The starting design was a nanobody (VHH) set against a Dabb family protein from Chitinophagaceae, with all three CDRs meeting a site formed by a helix and the neighbouring strands. The structures and the effects on binding described here were computed from models of the complex, not measured.

Target sequence: MKKTAYIFSLFASIVFANNLSAQTGSPLHLLRHIVIITFKTDSSGDSIKALDDTYTALSKSSLVKDFELGVNVSARDTALVKHVYVTTFASKDDMKGYSKNPEYARLFKLSLPIADDVTVVDYWVNK

Starting nanobody: QVQLVESGGGLVQAGGSLKVSCAASGRNPKLIFMAWFRQAPGKEREFVSGILIDGYAEYADSVKGRFTISRDNTKNTVSLQMDSLKPEDTAVYYCAALPKLPDDVYSAKEYPYWGQGTQVTVSS

Co-folded model of the target and the binder:
Amino acid sequence: MKKTAYIFSLFASIVFANNLSAQTGSPLHLLRHIVIITFKTDSSGDSIKALDDTYTALSKSSLVKDFELGVNVSARDTALVKHVYVTTFASKDDMKGYSKNPEYARLFKLSLPIADDVTVVDYWVNK
Amino acid sequence: QVQLVESGGGLVQAGGSLKVSCAASGRNPKLIFMAWFRQAPGKEREFVSGILIDGYAEYADSVKGRFTISRDNTKNTVSLQMDSLKPEDTAVYYCAALPKLPDDVYSAKEYPYWGQGTQVTVSS
């Protein structure tokens, strides 16, 4: 009884059902939002830096719990310029509020001429 | 090959609400930007709203504050919640999608993937 109920409670929290046991008695759940941008091969360093600086400025939002910017160093991908932006939120509502920041429109406009590919991964983190 | 299928259109009185949805299917469609366009009789197809794969949303000025776009990347669906509807919103609403970003996301000609459209009619 106890293990089966626990397993169902964990699965329900993934669906965002109102599963109080997963939120009340569980470790802090943070939402990790990962954006991976592969830049066009002819993108200028200045344009990529402007995008990175805009992400860094957005990370100062009170809705952001943590931010990390990474530059890909994988040997398989070193011919491609690829940046990783990891932003951590307390909830999906906070992530939604973050994307409504007027400075986010600048991110979008800066990305249009230089982004070749965009990948997004979202997941919940237990502490 | 990506296939887009709209649903949720219909008839509603002015001031009312409707939600239209679009589901993408096909071989692993990565759709970096998904958008709604609309076309009223005798008019050109116009951009309504679009949403980037990271959740950032754009809106035409005429619908800002009344319409809300959302997407579910696990299901490859996009939805448009339309509130405070006006007779001027009457149109066929088309789902469109981009696998790569062009310089201009507001122009219909940039979109390789289209749905068949769903009629939204707002009576006065």
């Amino acid at each position: 009884m106890k293990k089966t109920a626990y397993i169902f409670s964990l699965f329900a929290s993934i669906v965002f059902a109102n599963n109080l046991s997963a939120q009340t008695g569980s470790p802090l759940h943070l939402l990790r939002h990962i954006v991976i941008i592969t830049f066009k091969t002819d993108s200028s360093g200045d344009s990529i830096k402007a995008l990175d600086d805009t992400y860094t400025a957005l990370s100062k939002s009170s809705l952001v719990k943590d931010f990390e910017l990474g530059v890909n160093v994988s040997a398989r991908d070193t011919a491609l310029v690829k940046h990783v932006y990891v932003t951590t939120f307390a909830s999906k509502d906070d992530m939604k509020g973050y994307s409504k920041n007027p400075e986010y429109a600048r991110l979008f406009k800066l990305s249009l001429p230089i982004a070749d590919d965009v990948t997004v991964v979202d997941y919940w983190v237990n502490k | 090959q990506v296939q887009l299928v709209e649903s949720g259109g219909g008839l509603v009185q002015a001031g009312g609400s409707l939600k239209v949805s679009c589901a993408a299917s096909g071989r692993n469609p990565k759709l970096i930007f998904m958008a709604w366009f609309r076309q009223a009789p005798g008019k050109e197809r116009e951009f309504v709203s679009g949403i980037l794969i990271d959740g950032y949303a754009e809106y035409a000025d005429s619908v800002k504050g009344r319409f809300t776009i959302s997407r579910d990347n696990t299901k490859n669906t996009v939805s448009l919640q339309m509130d405070s509807l006006k007779p001027e919103d009457t149109a066929v609403y088309y789902c469109a999608a981009l696998p790569k970003l062009p310089d201009d996301v507001y122009s219909a000609k940039e979109y390789p993937y289209w749905g068949q459209g769903t009629q939204v009619t707002v009576s006065s």

Residues are numbered sequentially along each chain, not by an antibody scheme. In CDR1, Lys30 formed a salt bridge with target Asp117 and hydrogen bonds to Thr119 and the Val118 backbone. The binder's Ile32 and Ile53 lay against that same strand, while its Phe33, Leu52, Tyr56, Glu58 and Val105 gathered around Phe108 on the target helix. Binder Asp54 and Tyr56 met target Tyr104, and in CDR3, Lys100 and Leu101 reached target Asp116 and Leu112, respectively.

The first candidate, F33Y+I53L+L101M, altered binder residues that touched target Phe108, Val118 and Val120, and Leu112, in that order. It ranked lower than the start, which remained the working design. Tyr33 kept target Phe108, Met101 spread across Ser111, Leu112, Ala115 and Val118, and binder Pro102 settled against Leu112. Leu53, however, lost target Val118, which may have offset these gains, although the edits were not separated.

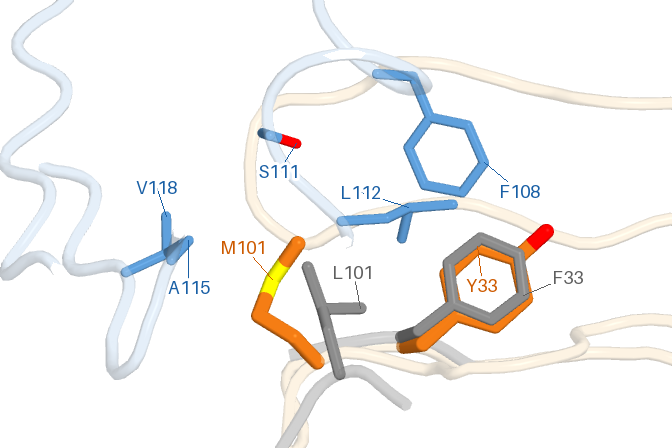
L101M and F33Y are shown near target Phe108, Leu112 and Val118, with old side chains in gray, new ones in orange and target residues in blue. In every panel, a dashed line is a polar contact in that particular model; the description keeps to bonds found in a majority of the models.

K100Y replaced the CDR3 lysine that paired with target Asp116. The edit was predicted to be deleterious. Tyr100 found no lasting partner on the target, and an uncharged ring was probably a poor substitute for a cation beside this acidic stretch.

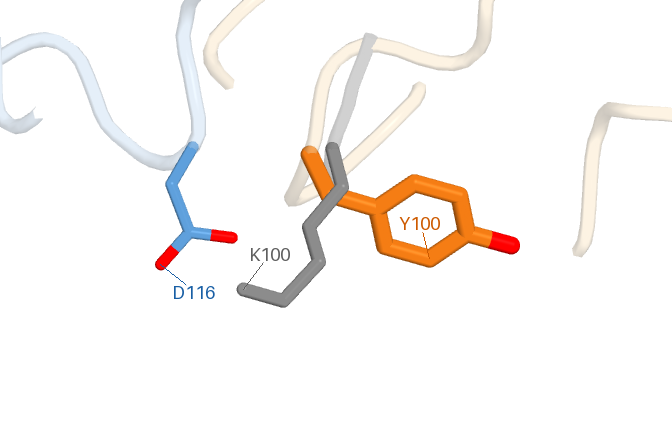
K100Y is shown beside target Asp116.

In L52I+K100R+D103K, the original leucine lay against target Phe108, the lysine paired with Asp116, and the aspartate grazed Lys40, Leu112 and Pro113. This candidate ranked far lower. It could not be placed reliably on the target, so there were no contacts from which to assign the loss to one edit.

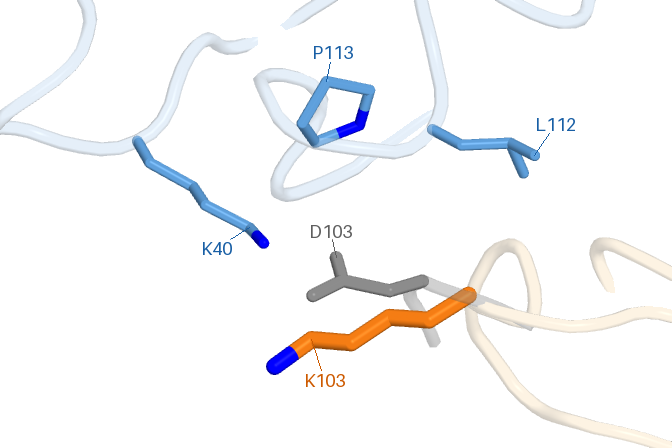
D103K is shown near target Lys40, Leu112 and Pro113, with the candidate laid onto the working design's pose.

I53L was then made alone, at the CDR2 position resting on target Val118 and Val120. It was predicted to be strongly deleterious and gave no dependable binding orientation. The β-branched shape of isoleucine may fit these valines in a way its isomer cannot, though the contacts do not explain why the first candidate, which also carried Leu53, suffered less.

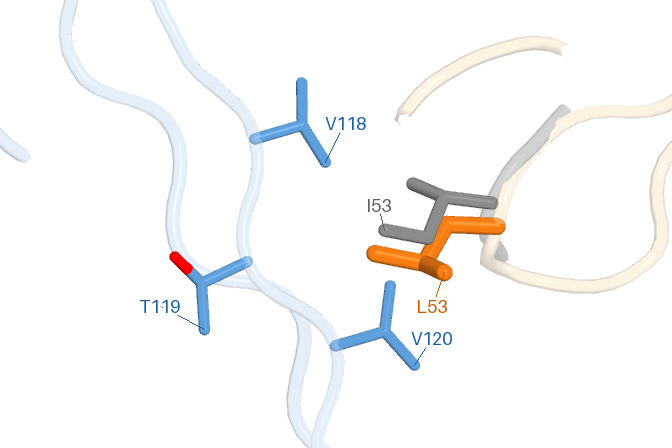
I53L is shown with target Val118, Thr119 and Val120.

I53Y offered an aromatic ring to the same two target valines. The candidate ranked far below the working design, again without a trustworthy pose. Together with the leucine result, this suggested that shape mattered here, and that nonpolar surface alone was insufficient.

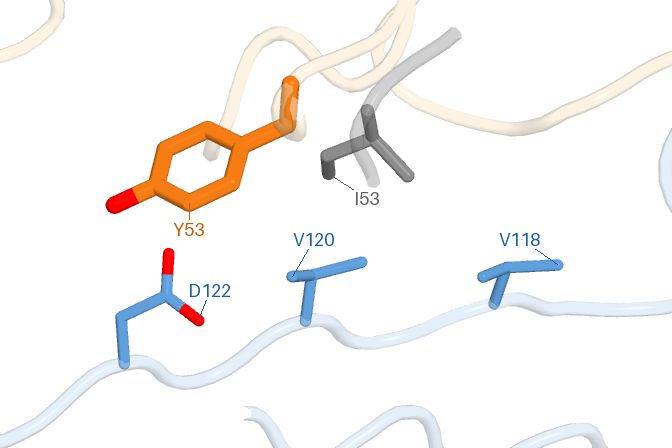
I53Y is shown with target Val118, Val120 and Asp122.

P102T exchanged a CDR3 proline that only brushed target Leu112. It was predicted to be beneficial and was carried forward. Thr102 touched that leucine just as lightly, but the adjacent binder Asp103 now rested against target Pro113. Removing the proline ring may have let the loop settle more comfortably, an indirect effect that would need little from threonine itself.

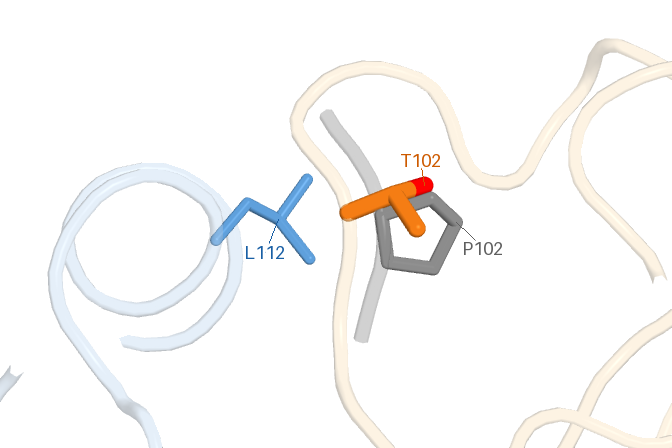
P102T is shown next to target Leu112.

D54E lengthened the CDR2 aspartate that lay against target Tyr104 and hydrogen-bonded to it. The result ranked lower. Glu54 preserved both interactions and also reached target His33 and Val120, so lost contacts were not the explanation. One possibility is that carrying a carboxylate into partly nonpolar surroundings cost more in desolvation than the added contact returned.

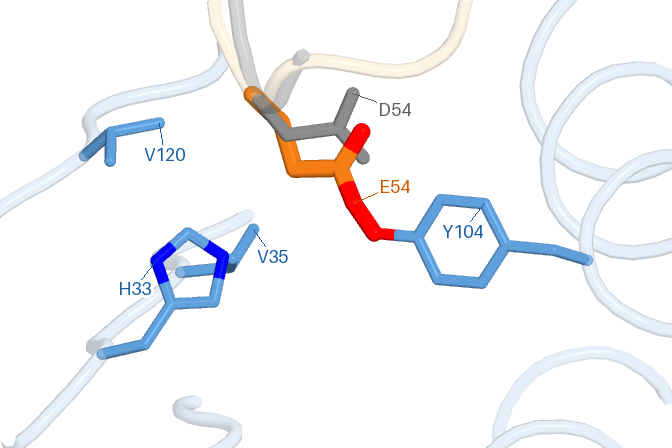
D54E is shown among target His33, Val35, Tyr104 and Val120, with the old binder laid onto the new pose.

I32L+D103K combined an edit in CDR1, where isoleucine touched target Asp117 and Val118, with a charge reversal at the residue beside target Pro113. The pair ranked higher and became part of the working design. Leu32 retained only target Val118, and Lys103 stayed against Pro113. These contacts do not account for the gain. A more positive CDR3 might suit the target's Asp116 and Asp117, but neither edit was tested alone.

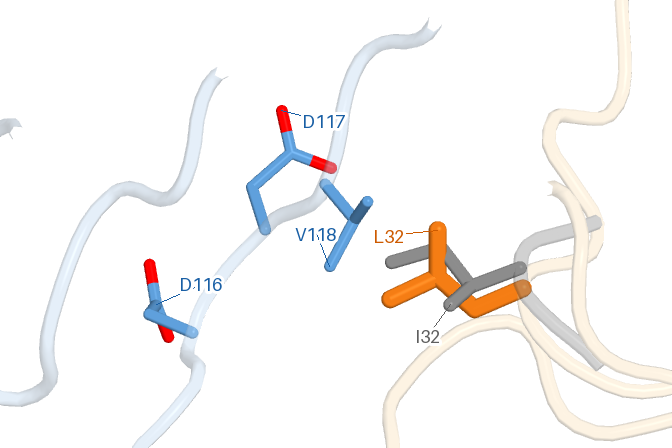
I32L is shown alongside target Asp116, Asp117 and Val118.

P29F+D54Y put aromatic rings in place of a CDR1 proline with no persistent target contact and the aspartate bonded to target Tyr104. The combination was predicted to be strongly deleterious, and the modelled complex was too uncertain to interpret. Losing the proline could have disturbed the loop that presents binder Lys30, but this candidate could not distinguish that from an effect at position 54.

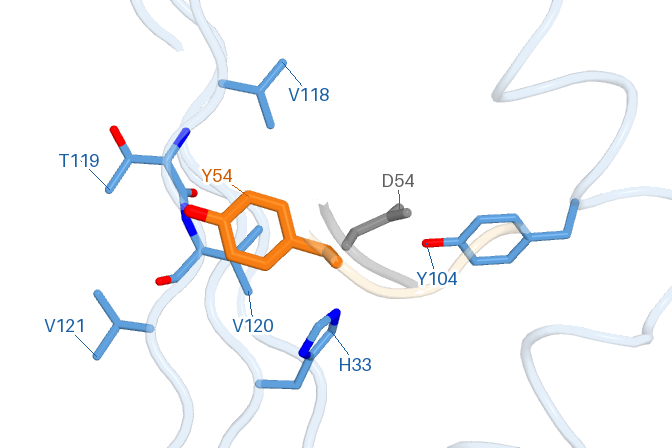
D54Y is shown near target His33, Tyr104 and Val120, with the candidate superposed on the working design's pose.

T102Q returned to the binder threonine at the edge of target Leu112. The edit was predicted to be neutral, and Thr102 was kept. Glutamine made similarly marginal contact, consistent with the idea that the earlier gain came from removing proline more than from any particular replacement.

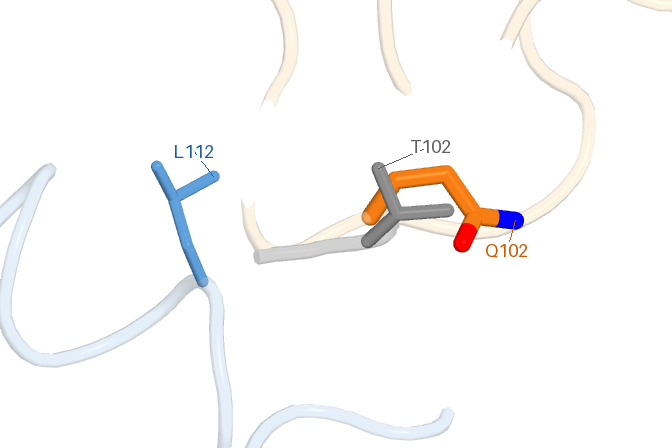
T102Q is shown next to target Leu112.

L32H+L101Y+K103F changed the residues lying against target Val118, Leu112 and Pro113, respectively. It ranked far lower, with no credible placement on the target. Rigid rings may have been hard to accommodate where aliphatic chains had met small nonpolar surfaces, although the share of each edit remained unknown.

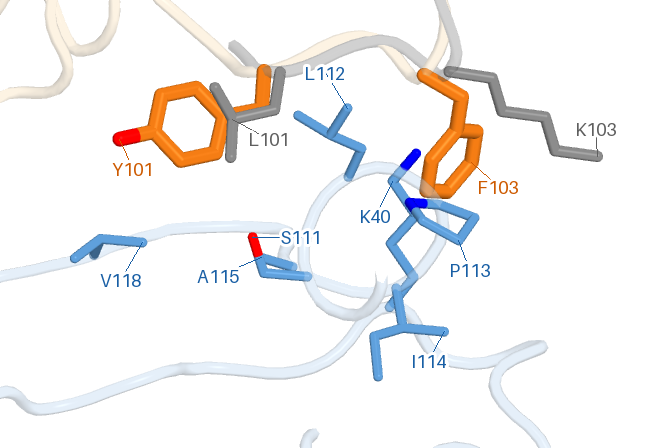
K103F and L101Y are shown near target Lys40, Leu112, Pro113 and Val118, with the candidate laid onto the working design's pose.

L52I+D54Y+A108V altered the leucine on target Phe108, the aspartate bonded to target Tyr104, and a CDR3 alanine without stable target contact. This candidate ranked higher, and all three edits entered the working design. Tyr54 lay against target Val35, Tyr104 and Leu107, made backbone hydrogen bonds with His33 and Tyr104, and hydrogen-bonded to Ser111. Ile52 kept target Phe108, whereas binder Glu58 and Val105 lost it, and binder Val108 still had no steady partner.

Tyrosine plausibly suited this mixed surface by supplying a nonpolar ring and a polar hydroxyl without a charge. It could not be given sole credit, however. Both D54Y and L52I had appeared in candidates that ranked far lower, so their value seemed to depend on the accompanying edits, or to have been masked by them.

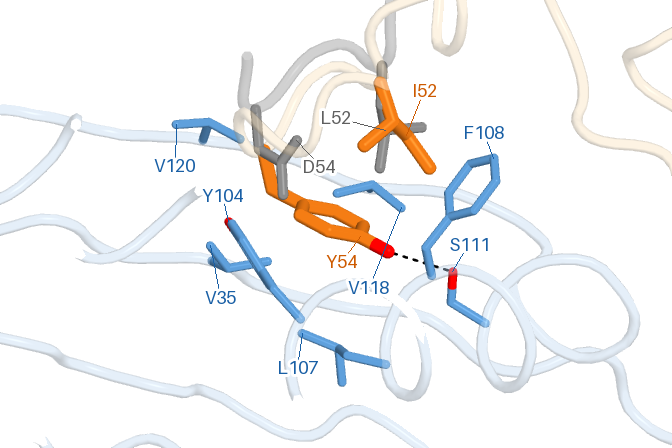
D54Y and L52I are shown with target Val35, Tyr104, Leu107, Phe108 and Ser111.

L32I+Y54G+Y56D restored isoleucine beside target Val118 and replaced both Tyr54, with its contacts around target Tyr104, and Tyr56, which covered target Tyr104, Ala105 and Phe108. The edits were predicted to be strongly deleterious, and no reliable pose emerged. Stripping out both rings probably removed much of the surface that CDR2 presented to the helix.

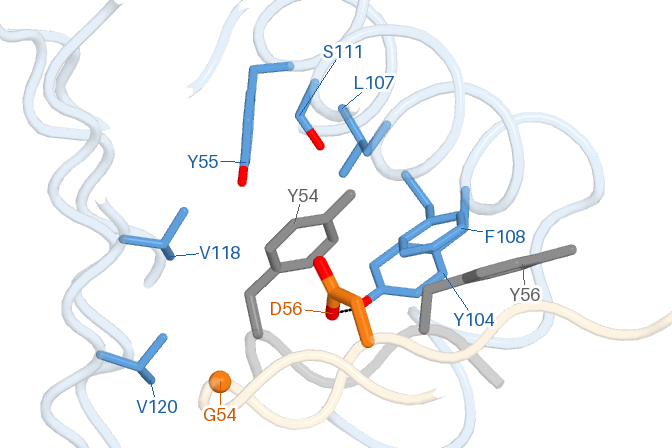
Y54G and Y56D are shown with target Tyr104, Leu107, Phe108 and Ser111.

I53N placed a polar amide where isoleucine met target Val118 and Val120. The candidate ranked far lower. Asn53 still touched Val120 but traded its nonpolar contact with Val118 for a hydrogen bond to that residue's backbone, while binder Val105 shifted from target Leu112 to Phe108. As with leucine and tyrosine, the likely cost was the loss of isoleucine's close fit, which the new bond apparently did not repay.

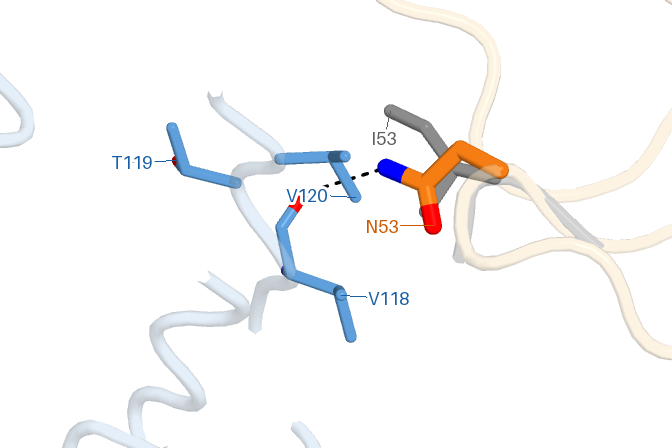
I53N is shown with target Val118, Thr119 and Val120.

K100R exchanged a lysine that by this stage only skimmed target Asp116. It was predicted to be neutral and was not adopted. Arg100 made no consistent target contact, suggesting that a direct salt bridge mattered little in this background. Given the earlier tyrosine result, a positive charge in the vicinity may still have helped.

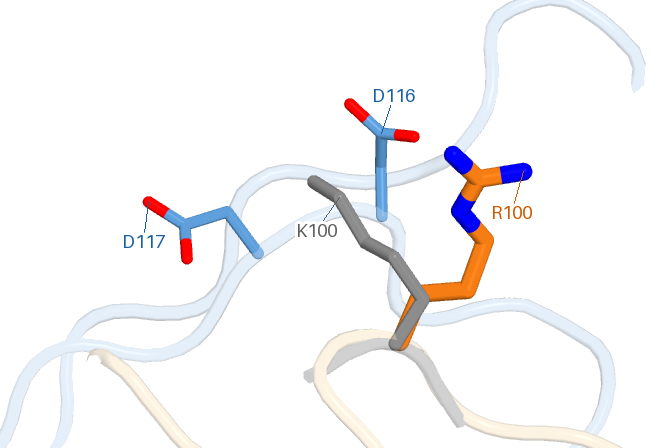
K100R is shown near target Asp116 and Asp117.

Y54V+L101M replaced the tyrosine lodged among target Val35, Tyr104 and Leu107, together with the leucine on target Leu112. It ranked far below the working design and lacked a well-defined position on the target. Valine has neither the reach nor the hydroxyl of tyrosine, a plausible cause, but Met101 had also featured in a lower-ranking candidate and may have contributed.

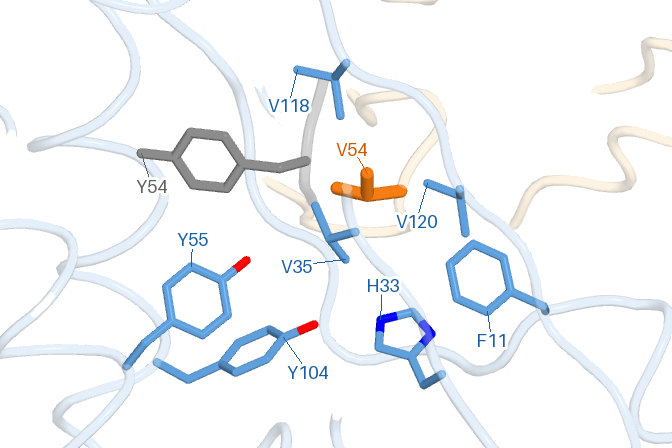
Y54V is shown among target His33, Val35, Tyr104 and Val120.

Y54K+Y56G+K100Q changed the two tyrosines that shared target Tyr104 and the lysine at the fringe of target Asp116. The combination was predicted to be strongly deleterious, leaving the binding geometry unresolved. As in the other candidate lacking both tyrosines, the loss of aromatic contact with the helix was a likely, though not isolated, cause.

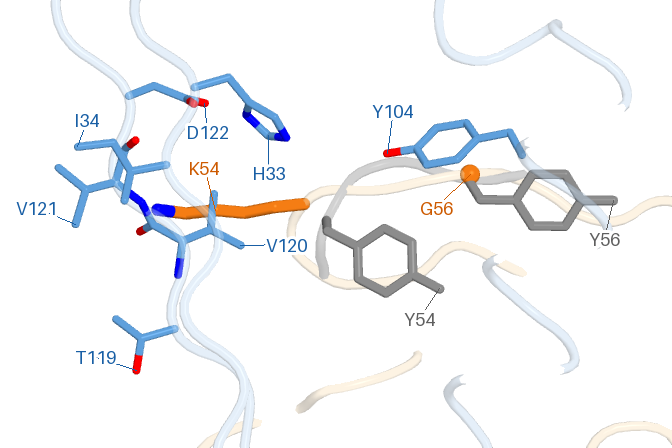
Y54K and Y56G are shown near target His33, Tyr104 and Val120, with the candidate superposed on the working design's pose.

The best design overall was therefore the one produced by L52I+D54Y+A108V, which differed from the start by I32L+L52I+D54Y+P102T+D103K+A108V. It ranked far higher than the starting nanobody, and its interface was predicted with confidence.

Final nanobody: QVQLVESGGGLVQAGGSLKVSCAASGRNPKLLFMAWFRQAPGKEREFVSGIIIYGYAEYADSVKGRFTISRDNTKNTVSLQMDSLKPEDTAVYYCAALPKLTKDVYSVKEYPYWGQGTQVTVSS

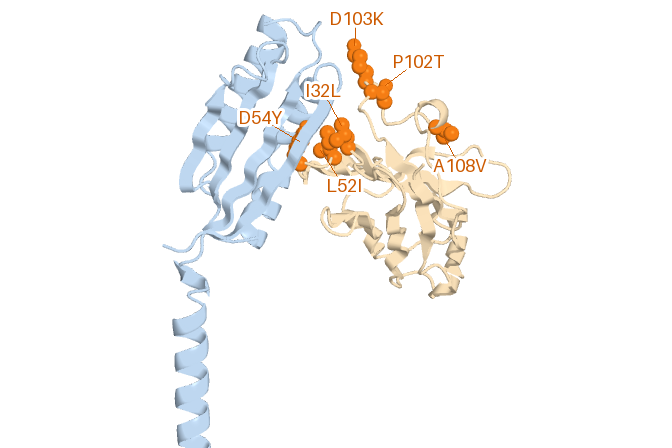
The whole final complex is shown with the target in pale blue, the binder in pale orange and the side chains that differ from the start as orange spheres.

Taken together, the predictions favored a binder that engaged both the strand and the helix of this target. On the strand, they favored isoleucine at binder position 53 against target Val118 and Val120, supported by an aliphatic residue at 32. Binder Lys30 supplied the polar bonds to target Asp117, Val118 and Thr119, although it was never varied. On the helix, the preferred arrangement had tyrosines at binder positions 54 and 56 around target Tyr104, with binder Phe33, Ile52 and Tyr56 enclosing target Phe108. In CDR3, it placed Leu101 and Val105 on target Leu112 and Lys103 on target Pro113, with threonine or glutamine instead of proline at 102 and either lysine or arginine at 100.

The single edits argued against leucine, tyrosine or asparagine at binder position 53, glutamate at 54 and tyrosine at 100. Less directly, the combined edits argued against removing the CDR2 tyrosines or introducing rings together at binder positions 32, 101 and 103. Additional contacts were not enough in themselves: the predictions favored side chains whose shape and polarity matched this largely nonpolar site and its acidic edge.